# Side-chain swaps in a minibinder against a folate-pathway pyrophosphokinase

A tyrosine on an exposed strand, with leucines and glutamates nearby, marks the site studied here on 2-amino-4-hydroxy-6-hydroxymethyldihydropteridine pyrophosphokinase. The binder is a 64-residue miniprotein that meets this target with a helix and a small β-sheet. All structures and outcomes below are computed predictions, and none comes from experiment.

Target sequence: MVKQEIYVALGSNLGDRLANIRKAIELMKGEGIEIIDESSIYETEPVGYKEQGWFLNSVVKGKTELSPGRLWKRLEKIEKSIGKEREIKWGPRIIDLDILFYENKILNGKQLQIPHSELHKRKFVLVPLEEIALELVHPVLKKTISELLRDLKDNSQVELLLRQ

Starting binder: MSERLREYLRRLRRRYRGPNYRVELRYDDEDERRYIIDVFYREDEKSRFKNSLRIRVRPEYLEQ

Structure prediction before any mutation:
Amino acid sequence: MVKQEIYVALGSNLGDRLANIRKAIELMKGEGIEIIDESSIYETEPVGYKEQGWFLNSVVKGKTELSPGRLWKRLEKIEKSIGKEREIKWGPRIIDLDILFYENKILNGKQLQIPHSELHKRKFVLVPLEEIALELVHPVLKKTISELLRDLKDNSQVELLLRQ
Amino acid sequence: MSERLREYLRRLRRRYRGPNYRVELRYDDEDERRYIIDVFYREDEKSRFKNSLRIRVRPEYLEQ
């Protein structure tokens, strides 16, 4: 089967945030996702529900033979195995895993939208994504990640936590 | 300055190059105790530079 290039955003603002992100990446490897590249981890100001703590955010580039729907379910399985904090929309999350891109596919399903519907509006996605996606062009907006970041109106704070 | 920060900055400067970008690094010793990286952008030579991206770096994370 042909492996498909994917980008997945990771976020955590509850518990040991760094450990949650690292565990999620480890579990992805066991769920049929080959990790090709990892962005730096950034500490970012929450968007939406402002009473929550700051997030750690990163993006991974991977390859998988999973279909978009199966990939989505595997990521949901990983989220549940680490934590189940989904009672408040935009509220605290132990871990949040979002498909950003699946090759150049465009999917507009009720439960799954690819490219992710909010990625171009969020600094906490675009900053780590740009780090590892130099040539990626958004298949709908027809802009590179750098162009999307330059046009962004999100003034939230972003702090770099360096890792390899 | 750590090698990690130097490499990160190098990549950032490759991304934001040319006369309409400015990438500046400073250390804020007083309130934040952070390295501050600012990316400035302007539309053309007649336009003012605007801060388009600010990234803060804690010194203790550079030692990991």

Each mutant is made from the best design so far, called the template, and compared with it. Swaps are always in the binder.

## The face of the binder's sheet

The first mutant combines tyrosine 41 to aspartate with isoleucine 55 to tryptophan, and the predicted verdict is strongly destabilizing for binding. In the template, Tyr41 rests against target Arg150, while Ile55 grazes target Val158 and Leu160. The mutant has no reliably modelled binding position. Loss of a ring and crowding by tryptophan are both plausible causes, but their effects cannot be separated.

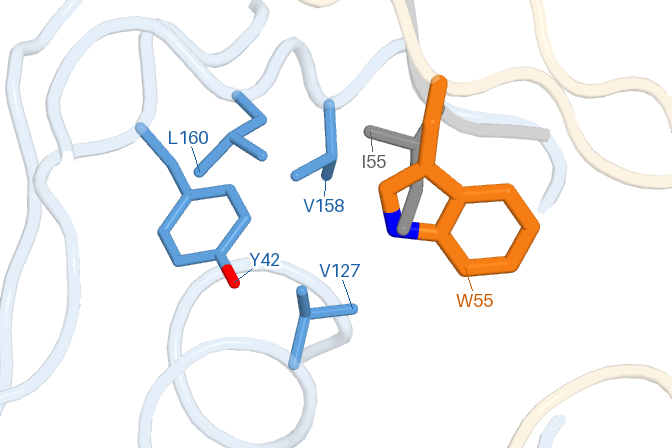
Isoleucine 55 to tryptophan beside target Tyr42, Val127, Val158 and Leu160, with the old side chain gray, the new one orange and target residues blue. Here and below, any dashes link polar atoms that lie close in one sampled model; the discussion ignores those that don't recur across predictions.

Tyrosine 41 to phenylalanine is predicted to leave the binder better able to bind. Both rings lie against target Arg150, so the contacts do not explain the gain. The hydroxyl may be costly to bury without a partner. Phe41 enters the template.

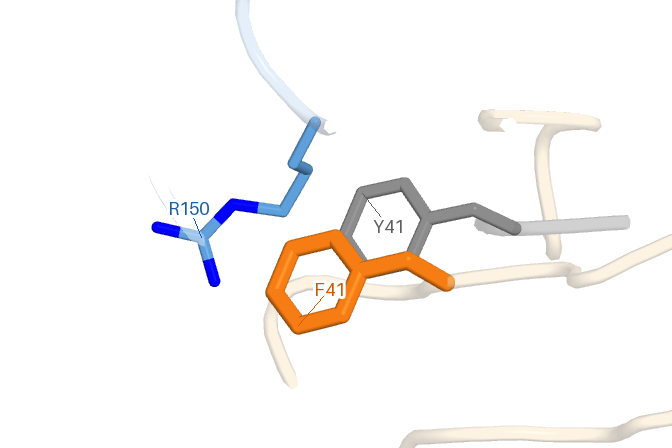
Tyrosine 41 to phenylalanine beside target Arg150.

According to the structural model, arginine 56 to phenylalanine decreases binding. Either residue contacts target Gln157 and Glu159 and forms backbone hydrogen bonds with target Val158 and Leu160. However, binder Arg58 loses its salt bridge to target Glu43. That loss, with less positive charge beside an acidic patch, may account for the decline.

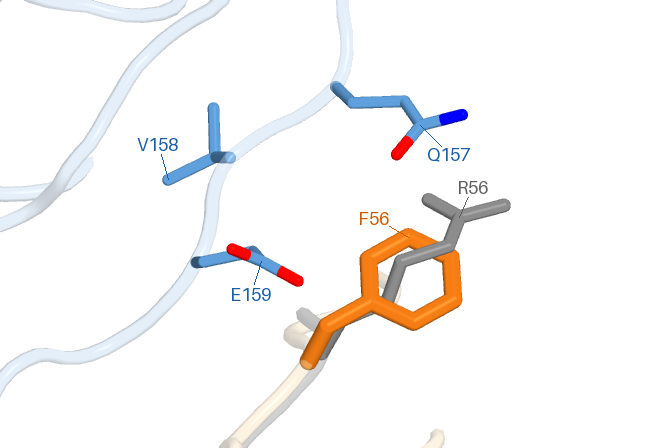
Arginine 56 to phenylalanine beside target Gln157, Val158 and Glu159.

## The binder's helix and adjoining loop

Arginine 4 to glutamine together with tyrosine 16 to histidine produces tighter predicted binding than the template. Arg4 only brushes target Arg163, whereas the uncharged Gln4 settles against it and hydrogen-bonds to its backbone. His16 keeps the tyrosine's hydrogen bond to target Glu130 but gives up its packing against that residue and target Ser146. Binder Tyr8 also gains packing against target Tyr42. Neither swap can be credited alone, and both are carried forward.

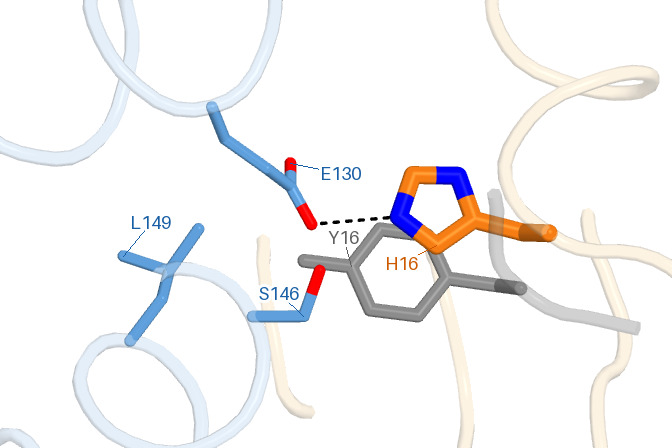
Tyrosine 16 to histidine beside target Glu130, Ser146 and Leu149.

Versus the template, tyrosine 8 to arginine is predicted to bind far worse. Tyr8 hydrogen-bonds to target Tyr42 and nestles against both that ring and target Leu160. Arginine keeps the hydrogen bond and the leucine contact, and adds salt bridges to target Glu130 and Glu131 and a hydrogen bond to the backbone of target Val127. Yet the packing on Tyr42 disappears, and binder Arg11 loses its salt bridge to Glu131. The new polar contacts apparently cannot replace a well-seated ring.

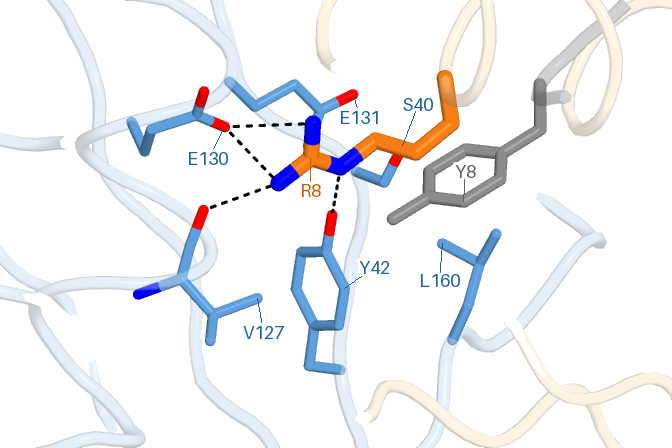
Tyrosine 8 to arginine among target Ser40, Tyr42, Val127, Glu130, Glu131 and Leu160.

## The paired strands and their surroundings

For valine 57 to isoleucine, the computed verdict is destabilizing for binding. Both side chains touch target Leu160 and Leu162, so the added carbon finds no new partner, while binder Arg34 stops packing against target Glu159. A slightly larger residue may disturb an already snug fit.

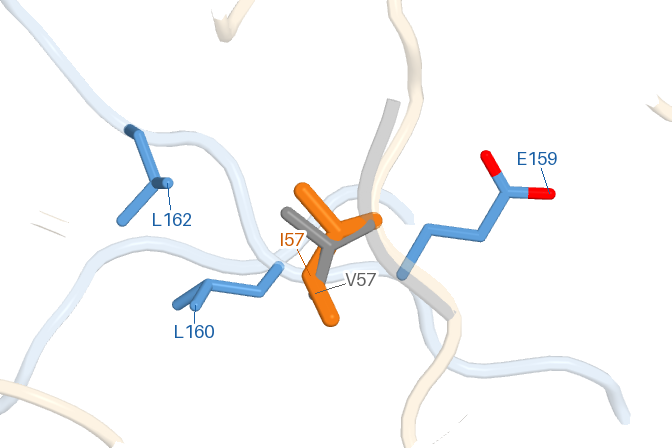
Valine 57 to isoleucine beside target Glu159, Leu160 and Leu162.

Arginine 58 to leucine is expected to leave the binder less able to bind. Arg58 forms salt bridges with target Glu43 and Glu159. Leucine gives these up, lying along target Glu159, Leu160 and Leu161 and making a backbone hydrogen bond to Leu160. Binder Arg56 gains a hydrogen bond to target Gln157 but loses its backbone bond to target Val158, and binder Arg34 no longer packs against Glu159. Charge pairing seems to matter more here than nonpolar contact.

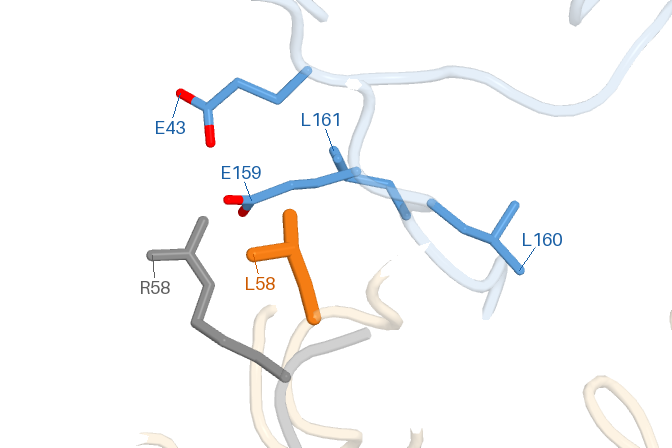
Arginine 58 to leucine beside target Glu43, Glu159, Leu160 and Leu161.

In the model, arginine 34 to aspartate decreases binding. Arg34 reaches from the binder's second strand to lie against target Glu159 and pair with its charge. The short, acidic aspartate makes no persistent contact with the target, so the lost pairing is the likely cause.

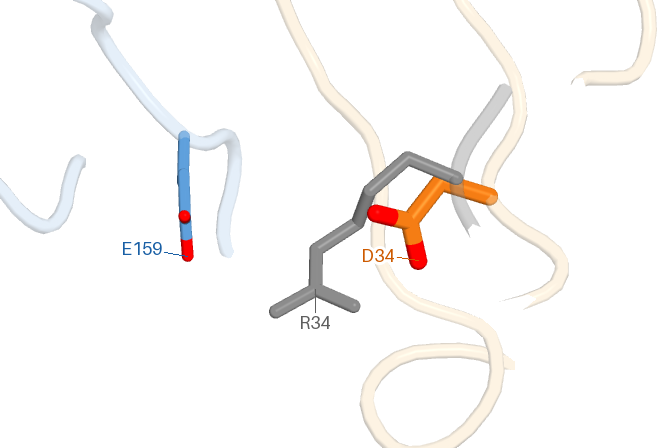
Arginine 34 to aspartate beside target Glu159.

Arginine 56 to phenylalanine combined with arginine 58 to tyrosine produces looser predicted binding than the template. Phe56 retains the backbone hydrogen bonds and the contact with target Gln157, but leaves target Glu159. Tyr58 touches Glu159 yet cannot form salt bridges with it or with target Glu43, and binder Arg34 also lets go of Glu159. The acidic patch thus loses its charged partners. Since Phe56 is unfavorable by itself, the tyrosine's share is unknown.

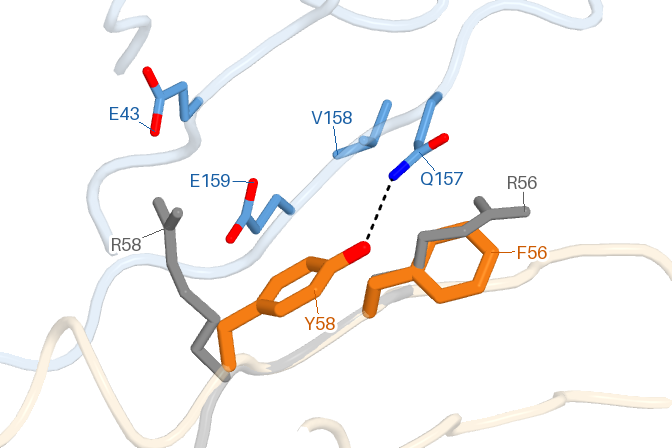
Arginine 56 to phenylalanine and arginine 58 to tyrosine beside target Glu43, Gln157, Val158 and Glu159.

Against the template, arginine 54 to tyrosine is modelled as binding worse. Arg54 only skims target Val158, and tyrosine makes similarly faint contact with it and with target Lys123. Binder Arg15 even gains a hydrogen bond to the backbone of target Glu130. These contacts do not explain the decline.

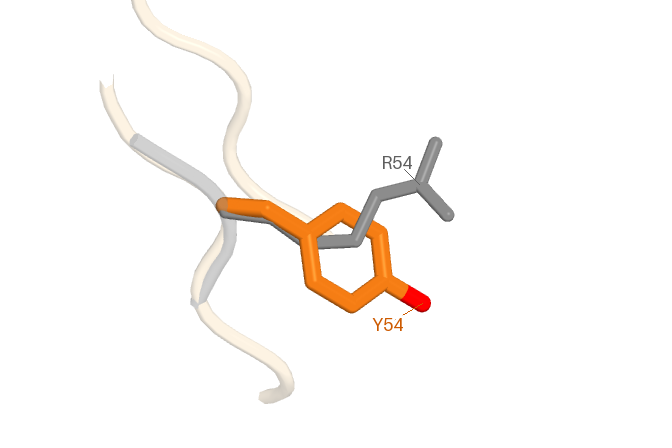
Arginine 54 to tyrosine, with no target residue close enough to be drawn.

## The target's acidic patches and their margins

Tyrosine 8 to glutamate is predicted to be strongly destabilizing for binding. Glu8 still hydrogen-bonds to target Tyr42 and touches target Leu160, but it loses the packing on Tyr42 and brings a negative charge close to target Glu131. Binder Arg11 shifts its salt bridge from Glu131 to target Glu130. Since both arginine and glutamate fare badly at position 8, the shared loss of the ring and disturbance of Arg11 offer a better explanation than repulsion alone.

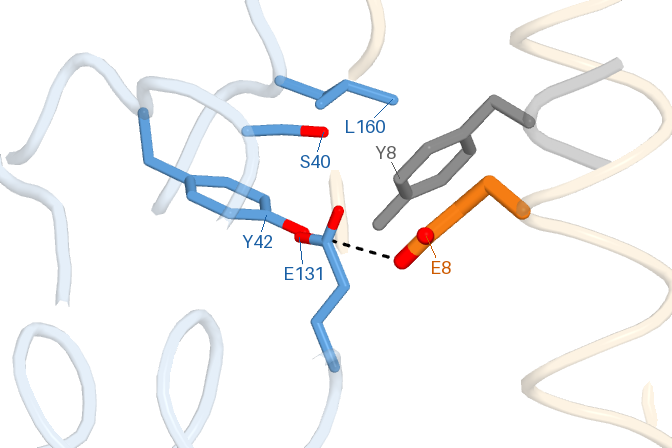
Tyrosine 8 to glutamate beside target Ser40, Tyr42, Glu131 and Leu160.

Arginine 34 to glutamate leaves the binder less able to bind, by prediction. The salt bridge and packing with target Glu159 give way to a close approach of like charges, although binder Arg56 gains a hydrogen bond to target Gln157. Together with the aspartate mutant, this suggests that position 34 benefits from a long, positive side chain.

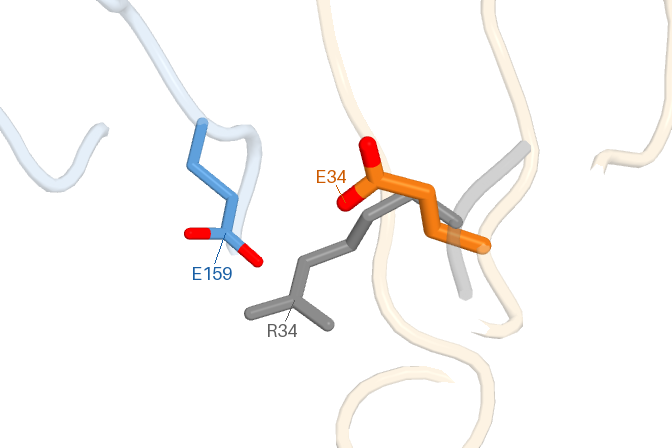
Arginine 34 to glutamate beside target Glu159.

The model indicates that arginine 54 to methionine decreases binding. Like tyrosine, methionine only grazes target Lys123 and Val158. Binder Arg58 gains a backbone hydrogen bond to target Leu160, while binder Arg34 loses its packing against target Glu159. Direct contacts again explain little, though both swaps at position 54 remove a positive charge that may help at a distance.

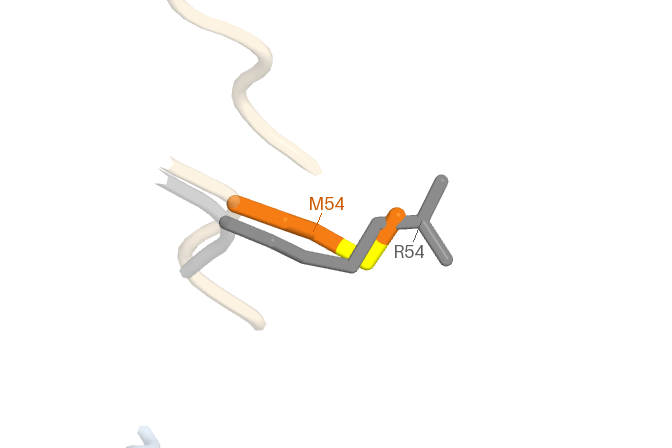
Arginine 54 to methionine, with no target residue near enough to be shown.

Compared with the template, arginine 15 to glutamate produces looser computed binding. Arg15 lies against target Glu131 and Leu134. Glutamate keeps only the leucine contact, while binder Arg11 takes up packing against Glu131. An acidic side chain probably suits this spot poorly because target Glu130 and Glu131 are both nearby.

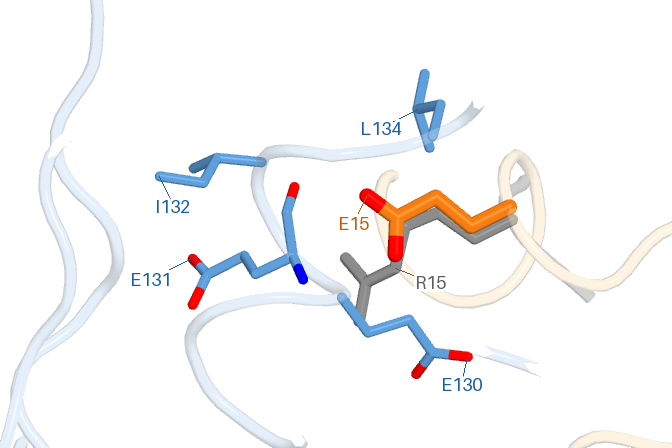
Arginine 15 to glutamate beside target Glu130, Glu131, Ile132 and Leu134.

## Packing at the two ends of the site

Versus the template, phenylalanine 41 to tryptophan is predicted to bind about equally well. Either ring rests on target Arg150, and the larger one finds no additional partner. The position appears to tolerate extra aromatic bulk without profiting from it, and Phe41 stays.

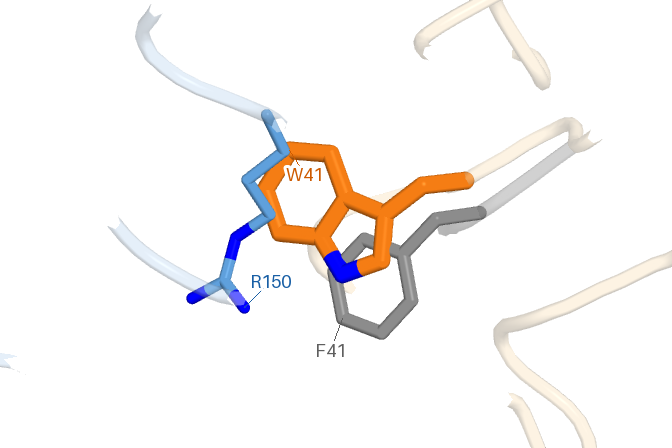
Phenylalanine 41 to tryptophan beside target Arg150.

For leucine 5 to phenylalanine, the computed verdict is stabilizing for binding. Leu5 scarcely reaches target Leu162, whereas Phe5 packs against both Leu160 and Leu162 of the target. Binder Tyr8 gains contact with target Ser40, and binder Leu53 with target Val127. Filling this nonpolar space seems to outweigh binder Val57 losing contact with Leu160 and binder Glu32 approaching the like charge of target Glu159. Phe5 is kept.

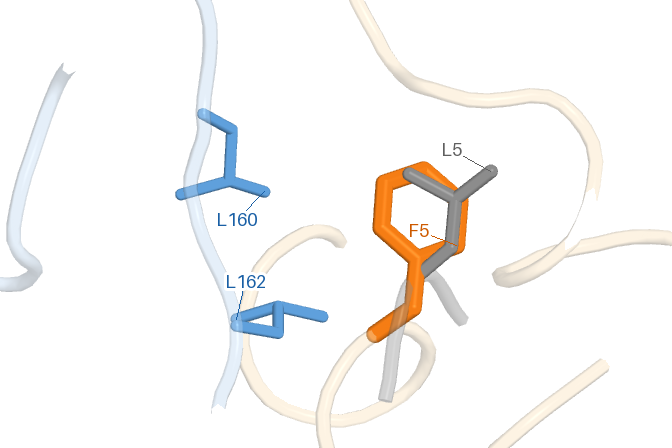
Leucine 5 to phenylalanine beside target Leu160 and Leu162.

## What the target favors

The best design carries Gln4, Phe5, His16 and Phe41. Its interface is modelled with confidence, and it is predicted to bind far better than the starting binder.

Final binder: MSEQFREYLRRLRRRHRGPNYRVELRYDDEDERRYIIDVFFREDEKSRFKNSLRIRVRPEYLEQ

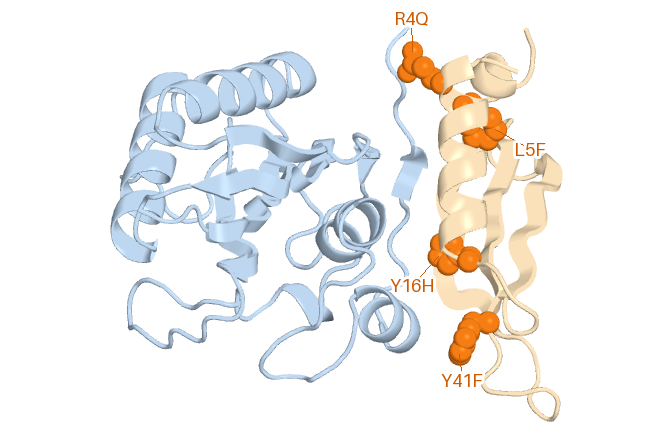
The final complex, with the target pale blue, the binder pale orange and side chains that differ from the start shown as orange spheres.

The predictions favor aromatic binder residues at three positions: tyrosine at 8 against target Tyr42 and Leu160, phenylalanine at 5 across target Leu160 and Leu162, and phenylalanine or tryptophan at 41 against target Arg150. Alongside these, the binder's third strand pairs its backbone with target Val158 and Leu160 through position 56.

Around this core, the models favor positive charge. Binder Arg34, Arg56 and Arg58 surround target Glu159, with Arg58 also reaching target Glu43, while binder Arg11 and Arg15 meet target Glu131 and Glu130. Arginine is also preferred at 54, for unclear reasons. Glutamine at 4 and histidine at 16 supply hydrogen bonds at the rim and are supported only as a pair.

The predictions argue against either charge at position 8, acidic residues at 15 or 34, nonpolar or aromatic replacements for the arginines at 54, 56 and 58, enlarging Val57, and combining Asp41 with Trp55.